Client: The target is Halobacterial output domain-containing protein: MSSVTAESNDCASISETARVPHGDDGLSPSLAVVEAIADLAGVEPADLSDEGVVLYEHVDPDALNALVSGRSDADVDVSLTVAGYDVRVGPESAVARRSRD

The starting nanobody, numbered sequentially along its chain, is: QVQLVESGGGPVEAGGSLRLSCAASGRKASRLDMAWFRQAPGKEREFLSVLWRYRRSPSIADSVKGRFTMSRDPAKITVYLQMNGLKPEDTAVYYCAAQRPSYSDYYDDEGYYDDWGQGTQVTVSS

Backbone model:
Amino acid sequence: MSSVTAESNDCASISETARVPHGDDGLSPSLAVVEAIADLAGVEPADLSDEGVVLYEHVDPDALNALVSGRSDADVDVSLTVAGYDVRVGPESAVARRSRD
Amino acid sequence: QVQLVESGGGPVEAGGSLRLSCAASGRKASRLDMAWFRQAPGKEREFLSVLWRYRRSPSIADSVKGRFTMSRDPAKITVYLQMNGLKPEDTAVYYCAAQRPSYSDYYDDEGYYDDWGQGTQVTVSS
Repeated sequence: MSSVTAESNDCASISETARVPHGDDGLSPSLAVVEAIADLAGVEPADLSDEGVVLYEHVDPDALNALVSGRSDADVDVSLTVAGYDVRVGPESAVARRSRD
Repeated sequence: QVQLVESGGGPVEAGGSLRLSCAASGRKASRLDMAWFRQAPGKEREFLSVLWRYRRSPSIADSVKGRFTMSRDPAKITVYLQMNGLKPEDTAVYYCAAQRPSYSDYYDDEGYYDDWGQGTQVTVSS
């Protein structure tokens, strides 16, 4: 779902998103989710629990990593909601936005 | 809206060393891919190196590999370019550039970067 209109500024933007790449040279998928949410929340990842965001309460991080980074002929996309954030984890990045409702 | 300020440029004798700094400020300044470019008189802007926010290995241009290294401070708002073995050919304005992290096969293209500093002059004399 995309309701964002083209714009030069943050004027009338419905939602801000944060994209964090993951891969062998960088973060695991679960860490990319944490970083993307932390980006939106304006805090460091270590402080997310103080904001009420605890990833393992919503998904097993090891299972998420295995699913997204596992060997597969098909690209895997995982969608989840974590404490008021909608997150989509694709083959190369995690993308987060604040939930609409 | 991120502001980038380069410093550390100046005159240096051939064979010498300089360390350039680029400080980022503004919202989310610690969450950027940061790069160095240079522009010699009459030439196009040339990519030198990028330090990724979320990747471990930096990318560096072959033309300066072995002489230039890039690093970042612990707070992740300042990057450095250590330049050793300087040559008159390194005379240029050196620019810092930044972009919010994304997938970046185009990291050596100046068009990839949204934010730029004003540049710092490096002049290498014989």

Consultant: All structures here, and all verdicts on whether a change helps or harms binding, are computed rather than measured.

Client: What does Ser57→Tyr do in the first round?

Consultant: Predicted affinity falls. Ser57, in the binder's CDR2, hydrogen-bonds to the target's Asp25, whereas the variant has no reliable binding pose. Tyrosine also has a hydroxyl, but its ring probably holds it too far out. We keep the parent sequence.

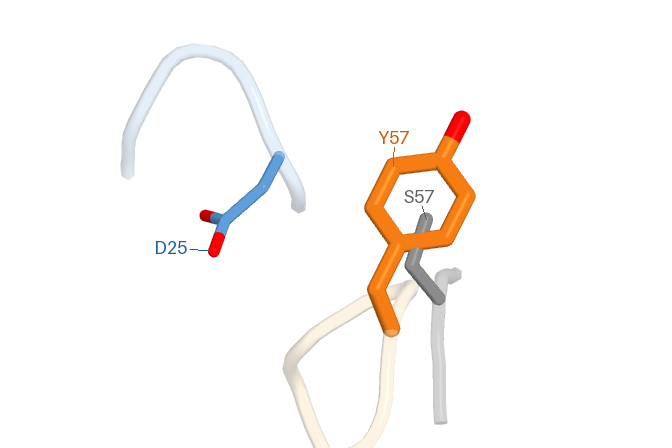
Ser57→Tyr near Asp25, with the old side chain gray, the new one orange and target residues blue. Here and below, any dashes link polar atoms that lie close in one sampled model; only those that persist from model to model count as bonds in the text.

Client: And Arg31→Tyr + Ser57→Asn?

Consultant: This is expected to reduce affinity. Arg31 in CDR1 forms a salt bridge with the target's Glu35, rests against Asp39 and hydrogen-bonds to the Val43 backbone. The pair removes that positive charge and the serine hydroxyl, and cannot be placed confidently. Either change could be responsible.

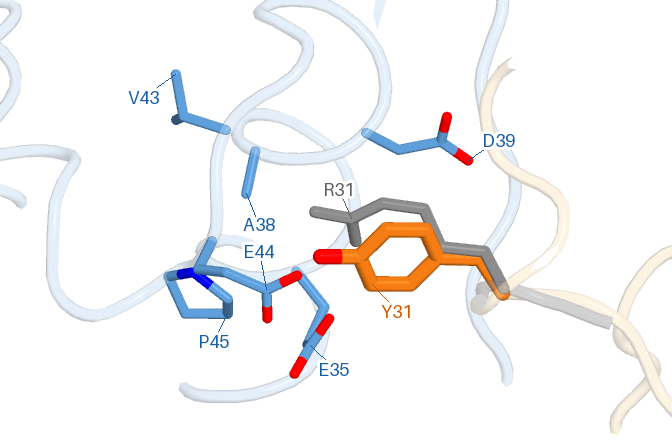
Arg31→Tyr, overlaid on the parent's pose, near Glu35, Asp39 and Val43.

Client: What about Lys28→Gly + Ser57→Gln?

Consultant: Predicted affinity drops, and the pose is uncertain. Lys28 in CDR1 pairs with the target's Glu16 and Asp39, which glycine cannot do. Glutamine may also be too long to replace serine.

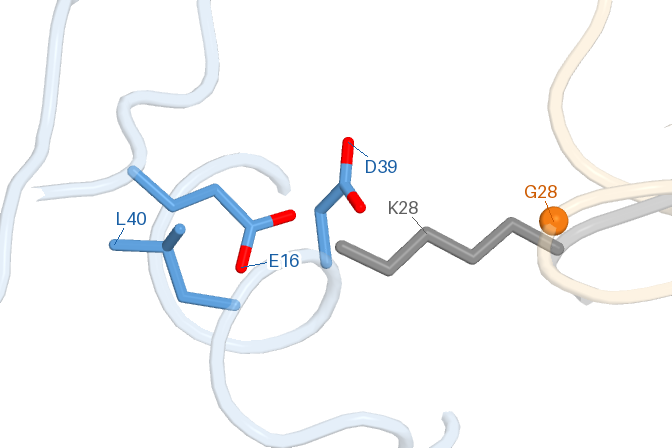
Lys28→Gly, overlaid on the parent's pose, near Glu16 and Asp39.

Client: How does Ser57→Val + Pro101→Arg fare?

Consultant: It is expected to reduce affinity, with no dependable pose. Valine's side chain cannot hydrogen-bond to Asp25. Pro101 in CDR3 only grazes the target's Arg19 and Pro21, but an arginine there might be repelled by Arg19.

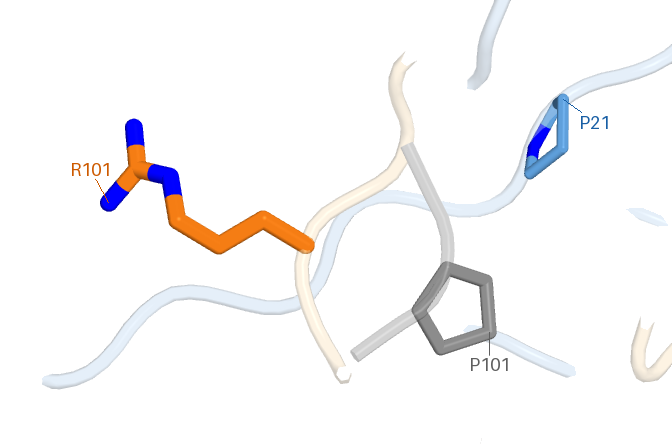
Pro101→Arg, overlaid on the parent's pose, near Pro21.

Client: Next is Arg27→Ala + Ser57→Thr.

Consultant: Predicted affinity rises, and this becomes the parent sequence. Thr57 keeps the hydrogen bond to Asp25 and adds a backbone one, plausibly because it retains a short reach to its hydroxyl while restraining the loop. Neither arginine nor alanine at CDR1 position 27 contacts the target consistently, though that change may contribute indirectly.

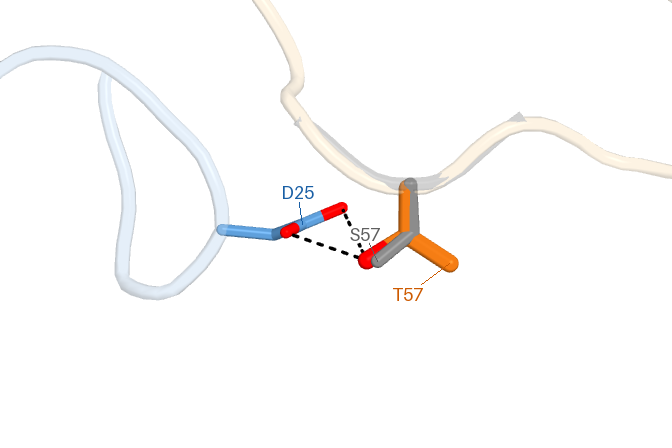
Ser57→Thr beside Asp25.

Client: What follows from Lys28→Ser + Arg56→Gly?

Consultant: Predicted affinity falls sharply, and no convincing pose emerges. Arg56 in CDR2 lies along a target loop, hydrogen-bonding to the backbone of Asp24, Asp25 and Gly26. Glycine may loosen that fit, while serine gives up Lys28's charge pairing.

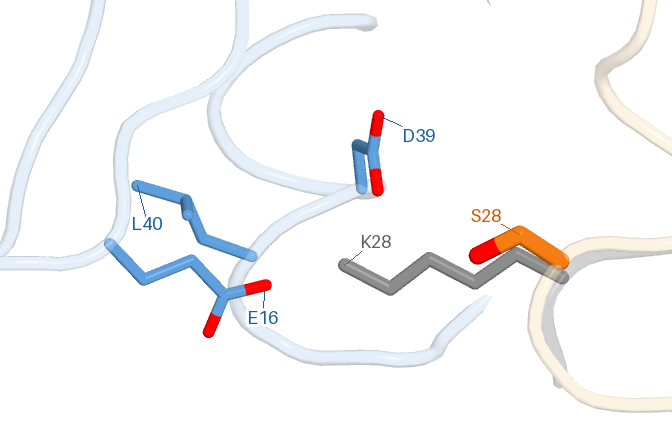
Lys28→Ser, overlaid on the parent's pose, near Glu16 and Asp39.

Client: And Tyr103→Asp alone?

Consultant: It is expected to enhance affinity greatly, so it joins the parent sequence. Tyr103 in CDR3 merely leans on the target's Arg19. Aspartate forms a salt bridge with that strand residue and hydrogen-bonds to Ser93, while the binder's Pro101 settles against Pro21. These gains apparently outweigh the like charge of the target's nearby Glu92.

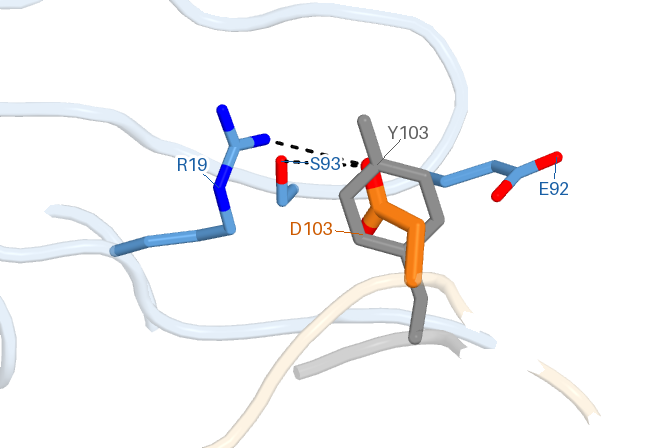
Tyr103→Asp among Arg19, Glu92 and Ser93.

Client: What happens with Tyr54→Phe + Arg56→Val?

Consultant: A large fall in affinity is predicted, without a trustworthy pose. Tyr54 in CDR2 nestles against the target's Val20, Pro21, Leu27 and Glu35. Phenylalanine preserves the ring, but valine is a short, branched substitute for Arg56. The pairing leaves the importance of tyrosine's hydroxyl unresolved.

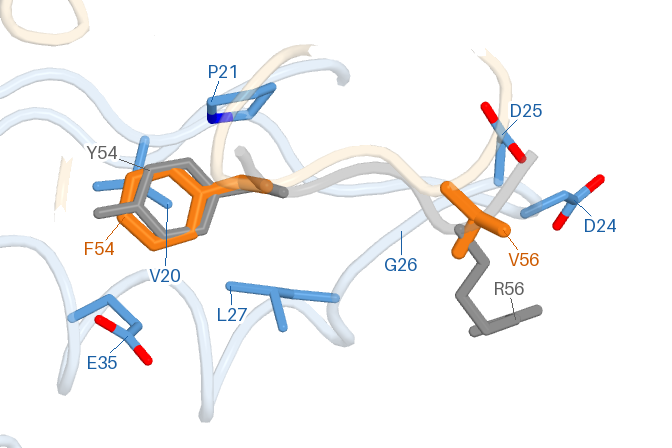
Tyr54→Phe + Arg56→Val near Val20, Pro21, Asp25, Leu27 and Glu35.

Client: What about Arg31→Tyr by itself?

Consultant: Predicted affinity falls steeply, and the binder has no clear placement. This isolates position 31. A neutral ring seems a poor replacement for a flexible, positive side chain that reaches Glu35 and Asp39 on the target's helix, as well as the Val43 backbone.

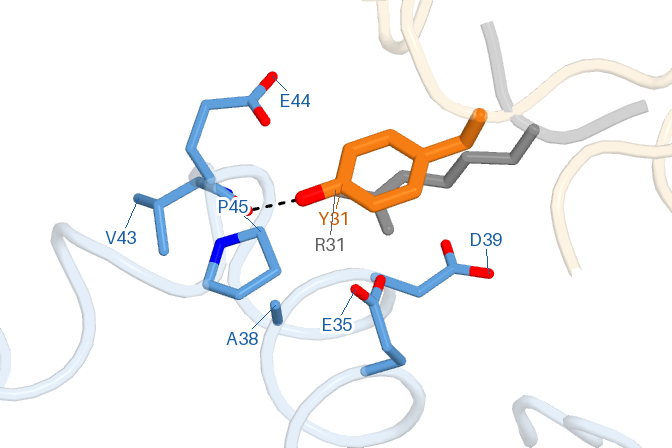
Arg31→Tyr near Glu35, Asp39 and Val43.

Client: And Arg31→Glu + Thr57→Val?

Consultant: Together they are expected to reduce affinity greatly, leaving the pose unresolved. Glutamate would bring negative charge to the acidic helix, and valine mimics threonine's shape without a hydroxyl for Asp25. Both could hurt.

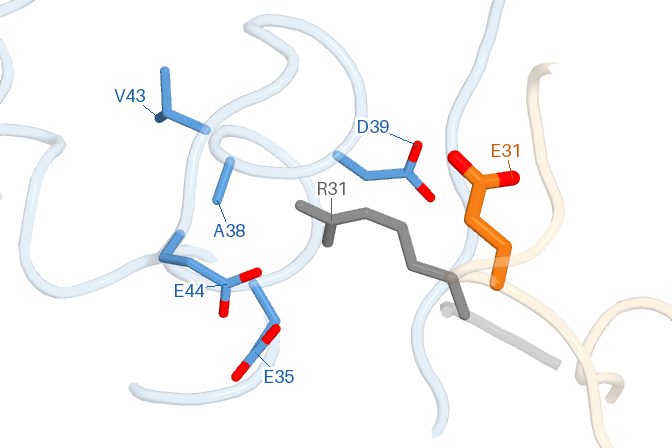
Arg31→Glu, overlaid on the parent's pose, near Glu35, Asp39 and Val43.

Client: How about Lys28→Arg + Tyr106→Asp?

Consultant: Predicted affinity rises, and both changes carry forward. In the parent sequence, Lys28 now bridges only to Asp39. Arg28 spans Glu16 and Asp39, perhaps thanks to its broader charged tip, although the hydrogen bond to Asp39's backbone goes, as does Arg31's salt bridge with Glu35. CDR3 position 106 has no stable contact before or after, but the credit cannot be divided.

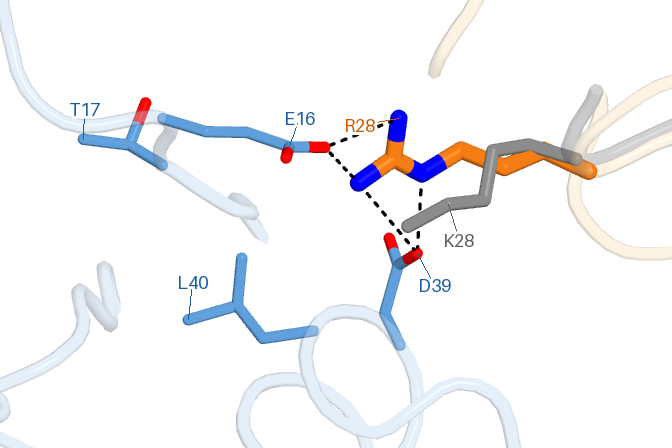
Lys28→Arg near Glu16 and Asp39.

Client: What does Arg100→Gln do?

Consultant: It is expected to reduce affinity substantially. Arg100 in CDR3, originally paired with Asp39, hydrogen-bonds to the target's Thr17 backbone in the current parent sequence. Glutamine makes no lasting contact, suggesting that arginine's reach or charge matters.

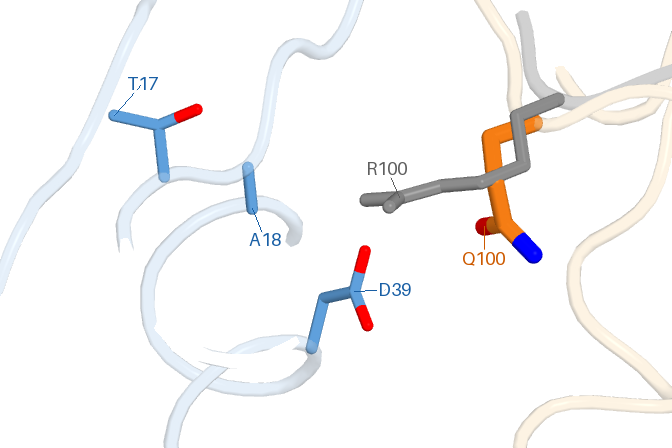
Arg100→Gln near Thr17, Ala18 and Asp39.

Client: And Tyr54→Asp?

Consultant: Predicted affinity plunges, with no credible pose. Tyr54 covers the nonpolar patch of Val20, Pro21 and Leu27 and hydrogen-bonds to Glu35. Aspartate probably leaves that patch uncovered while bringing a like charge toward Glu35.

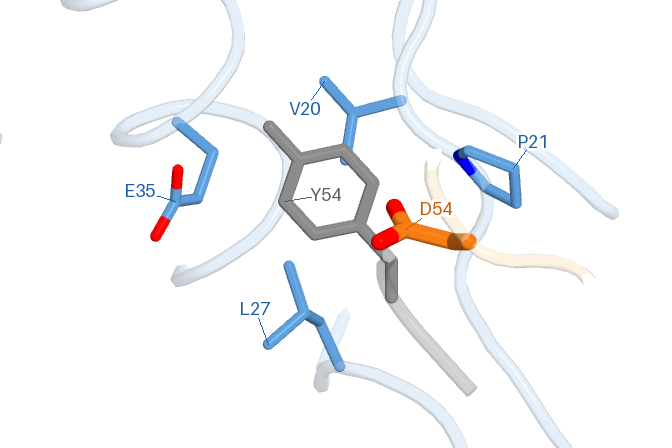
Tyr54→Asp near Val20, Pro21, Leu27 and Glu35.

Client: What comes of Pro101→Gly + Asp103→Tyr?

Consultant: Affinity is predicted to fall a long way, and the pose becomes unreliable. Glycine lacks the ring that Pro101 sets against Pro21 and may make CDR3 floppier. Restoring tyrosine sacrifices the salt bridge with Arg19, which could be damaging enough alone.

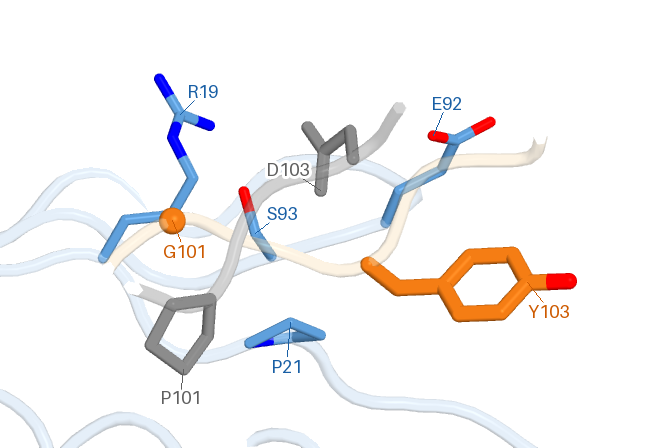
Pro101→Gly + Asp103→Tyr, overlaid on the parent's pose, near Arg19, Pro21, Glu92 and Ser93.

Client: And Thr57→Tyr + Asp103→Tyr?

Consultant: This is expected to reduce affinity markedly. Tyr57 only brushes Asp25, where threonine makes hydrogen bonds, and Tyr103 finds no steady partner in place of Arg19. The disturbance spreads: Arg28 stops resting against Asp39, and Arg56 and Arg100 lose their bonds to the Asp24 and Thr17 backbones, respectively.

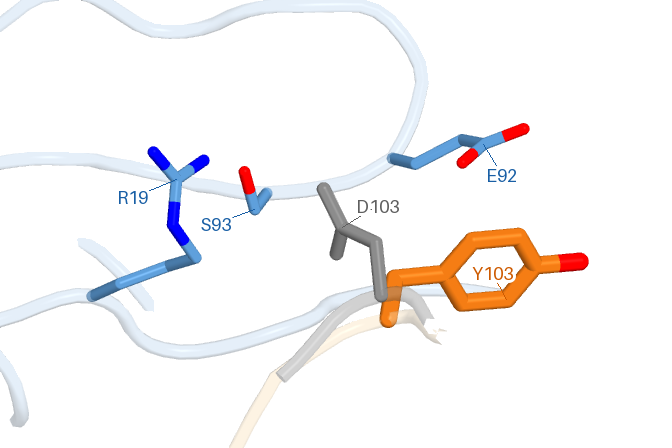
Asp103→Tyr near Arg19, Glu92 and Ser93.

Client: How does Tyr54→Asn + Pro101→Val turn out?

Consultant: Predicted affinity falls heavily, with no well-defined pose. Asparagine is neutral but, like aspartate, probably too small and polar for Tyr54's patch. Valine may also fit Pro21 less well than proline does.

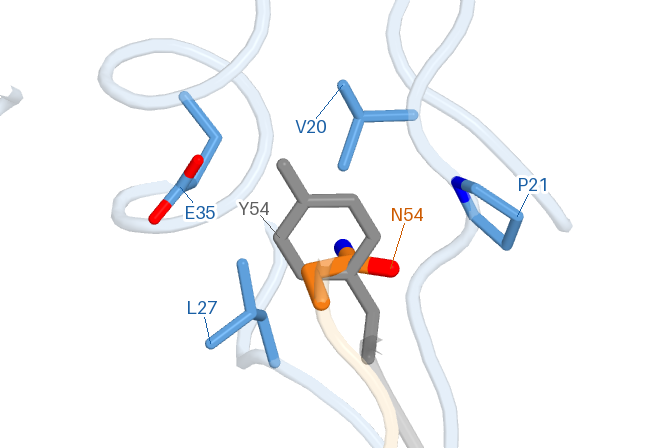
Tyr54→Asn near Val20, Pro21, Leu27 and Glu35.

Client: What about Arg31→Asn + Arg56→Tyr?

Consultant: A large loss of affinity is expected, and the binder's placement is doubtful. Asparagine may be too short to reach Asp39 and Val43 as Arg31 does. Tyrosine seems ill-suited to Arg56's bonds with the Asp24 and Gly26 backbone. Their separate effects are unknown.

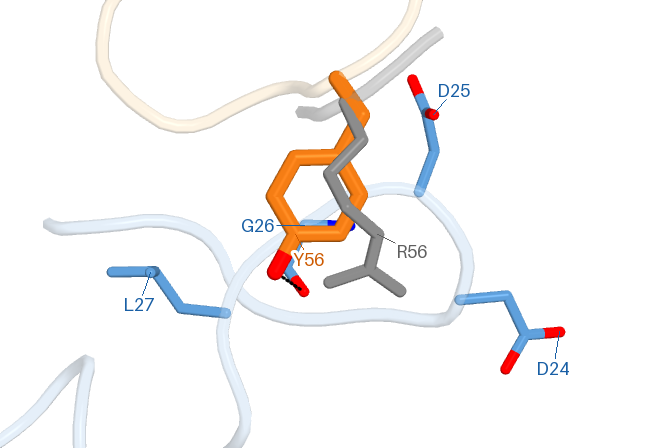
Arg56→Tyr near Asp24, Asp25, Gly26 and Leu27.

Client: And Asp103→Lys?

Consultant: Predicted affinity drops sharply. Lysine gives up the salt bridge with Arg19 and makes only glancing contact with Glu92, while Tyr54 loses its hydrogen bond to Glu35. Complementing Arg19 appears to matter more here than complementing Glu92.

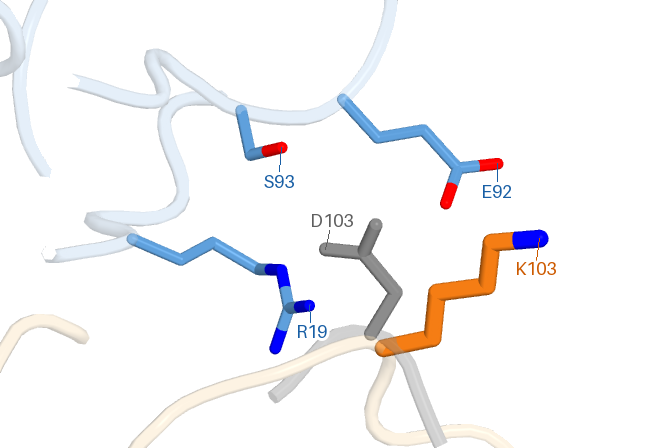
Asp103→Lys near Arg19, Glu92 and Ser93.

Client: Which design comes out best overall?

Consultant: The one carrying Arg27→Ala + Lys28→Arg + Ser57→Thr + Tyr103→Asp + Tyr106→Asp. Its predicted affinity is far above the starting nanobody's, though the modelled interface is only moderately certain.

Its sequence is: QVQLVESGGGPVEAGGSLRLSCAASGARASRLDMAWFRQAPGKEREFLSVLWRYRRTPSIADSVKGRFTMSRDPAKITVYLQMNGLKPEDTAVYYCAAQRPSDSDDYDDEGYYDDWGQGTQVTVSS

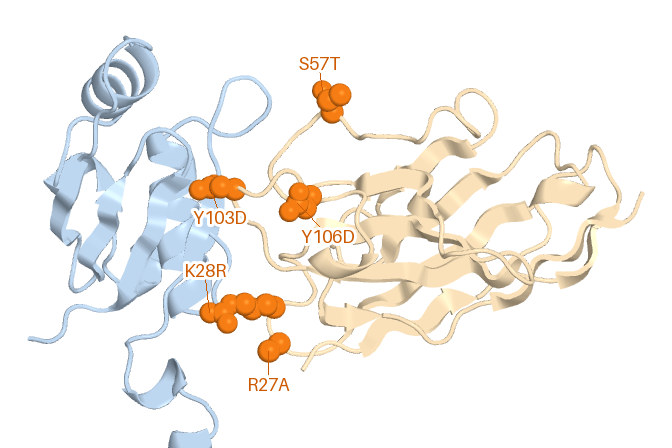
The final complex, with the target pale blue, the binder pale orange and side chains that differ from the start as orange spheres.

Client: So what does this target want from a binder?

Consultant: The predictions favor long, positive side chains facing its largely acidic surface: Arg28 toward Glu16 and Asp39, Arg31 toward Asp39 and the Val43 backbone, Arg56 along the Asp24 to Gly26 loop, and Arg100 at the Thr17 backbone. The exception is binder position 103, where aspartate complements the target's Arg19.

They also favor tyrosine at 54 over the nonpolar patch, a small hydroxyl-bearing residue at 57 for Asp25, and proline at 101 against Pro21. Support for positions 28, 56 and 101 is less direct, since they only change alongside others.

They argue against shortening or neutralizing those arginines, small polar residues at 54, bulky or hydroxyl-free residues at 57, and tyrosine or lysine at 103.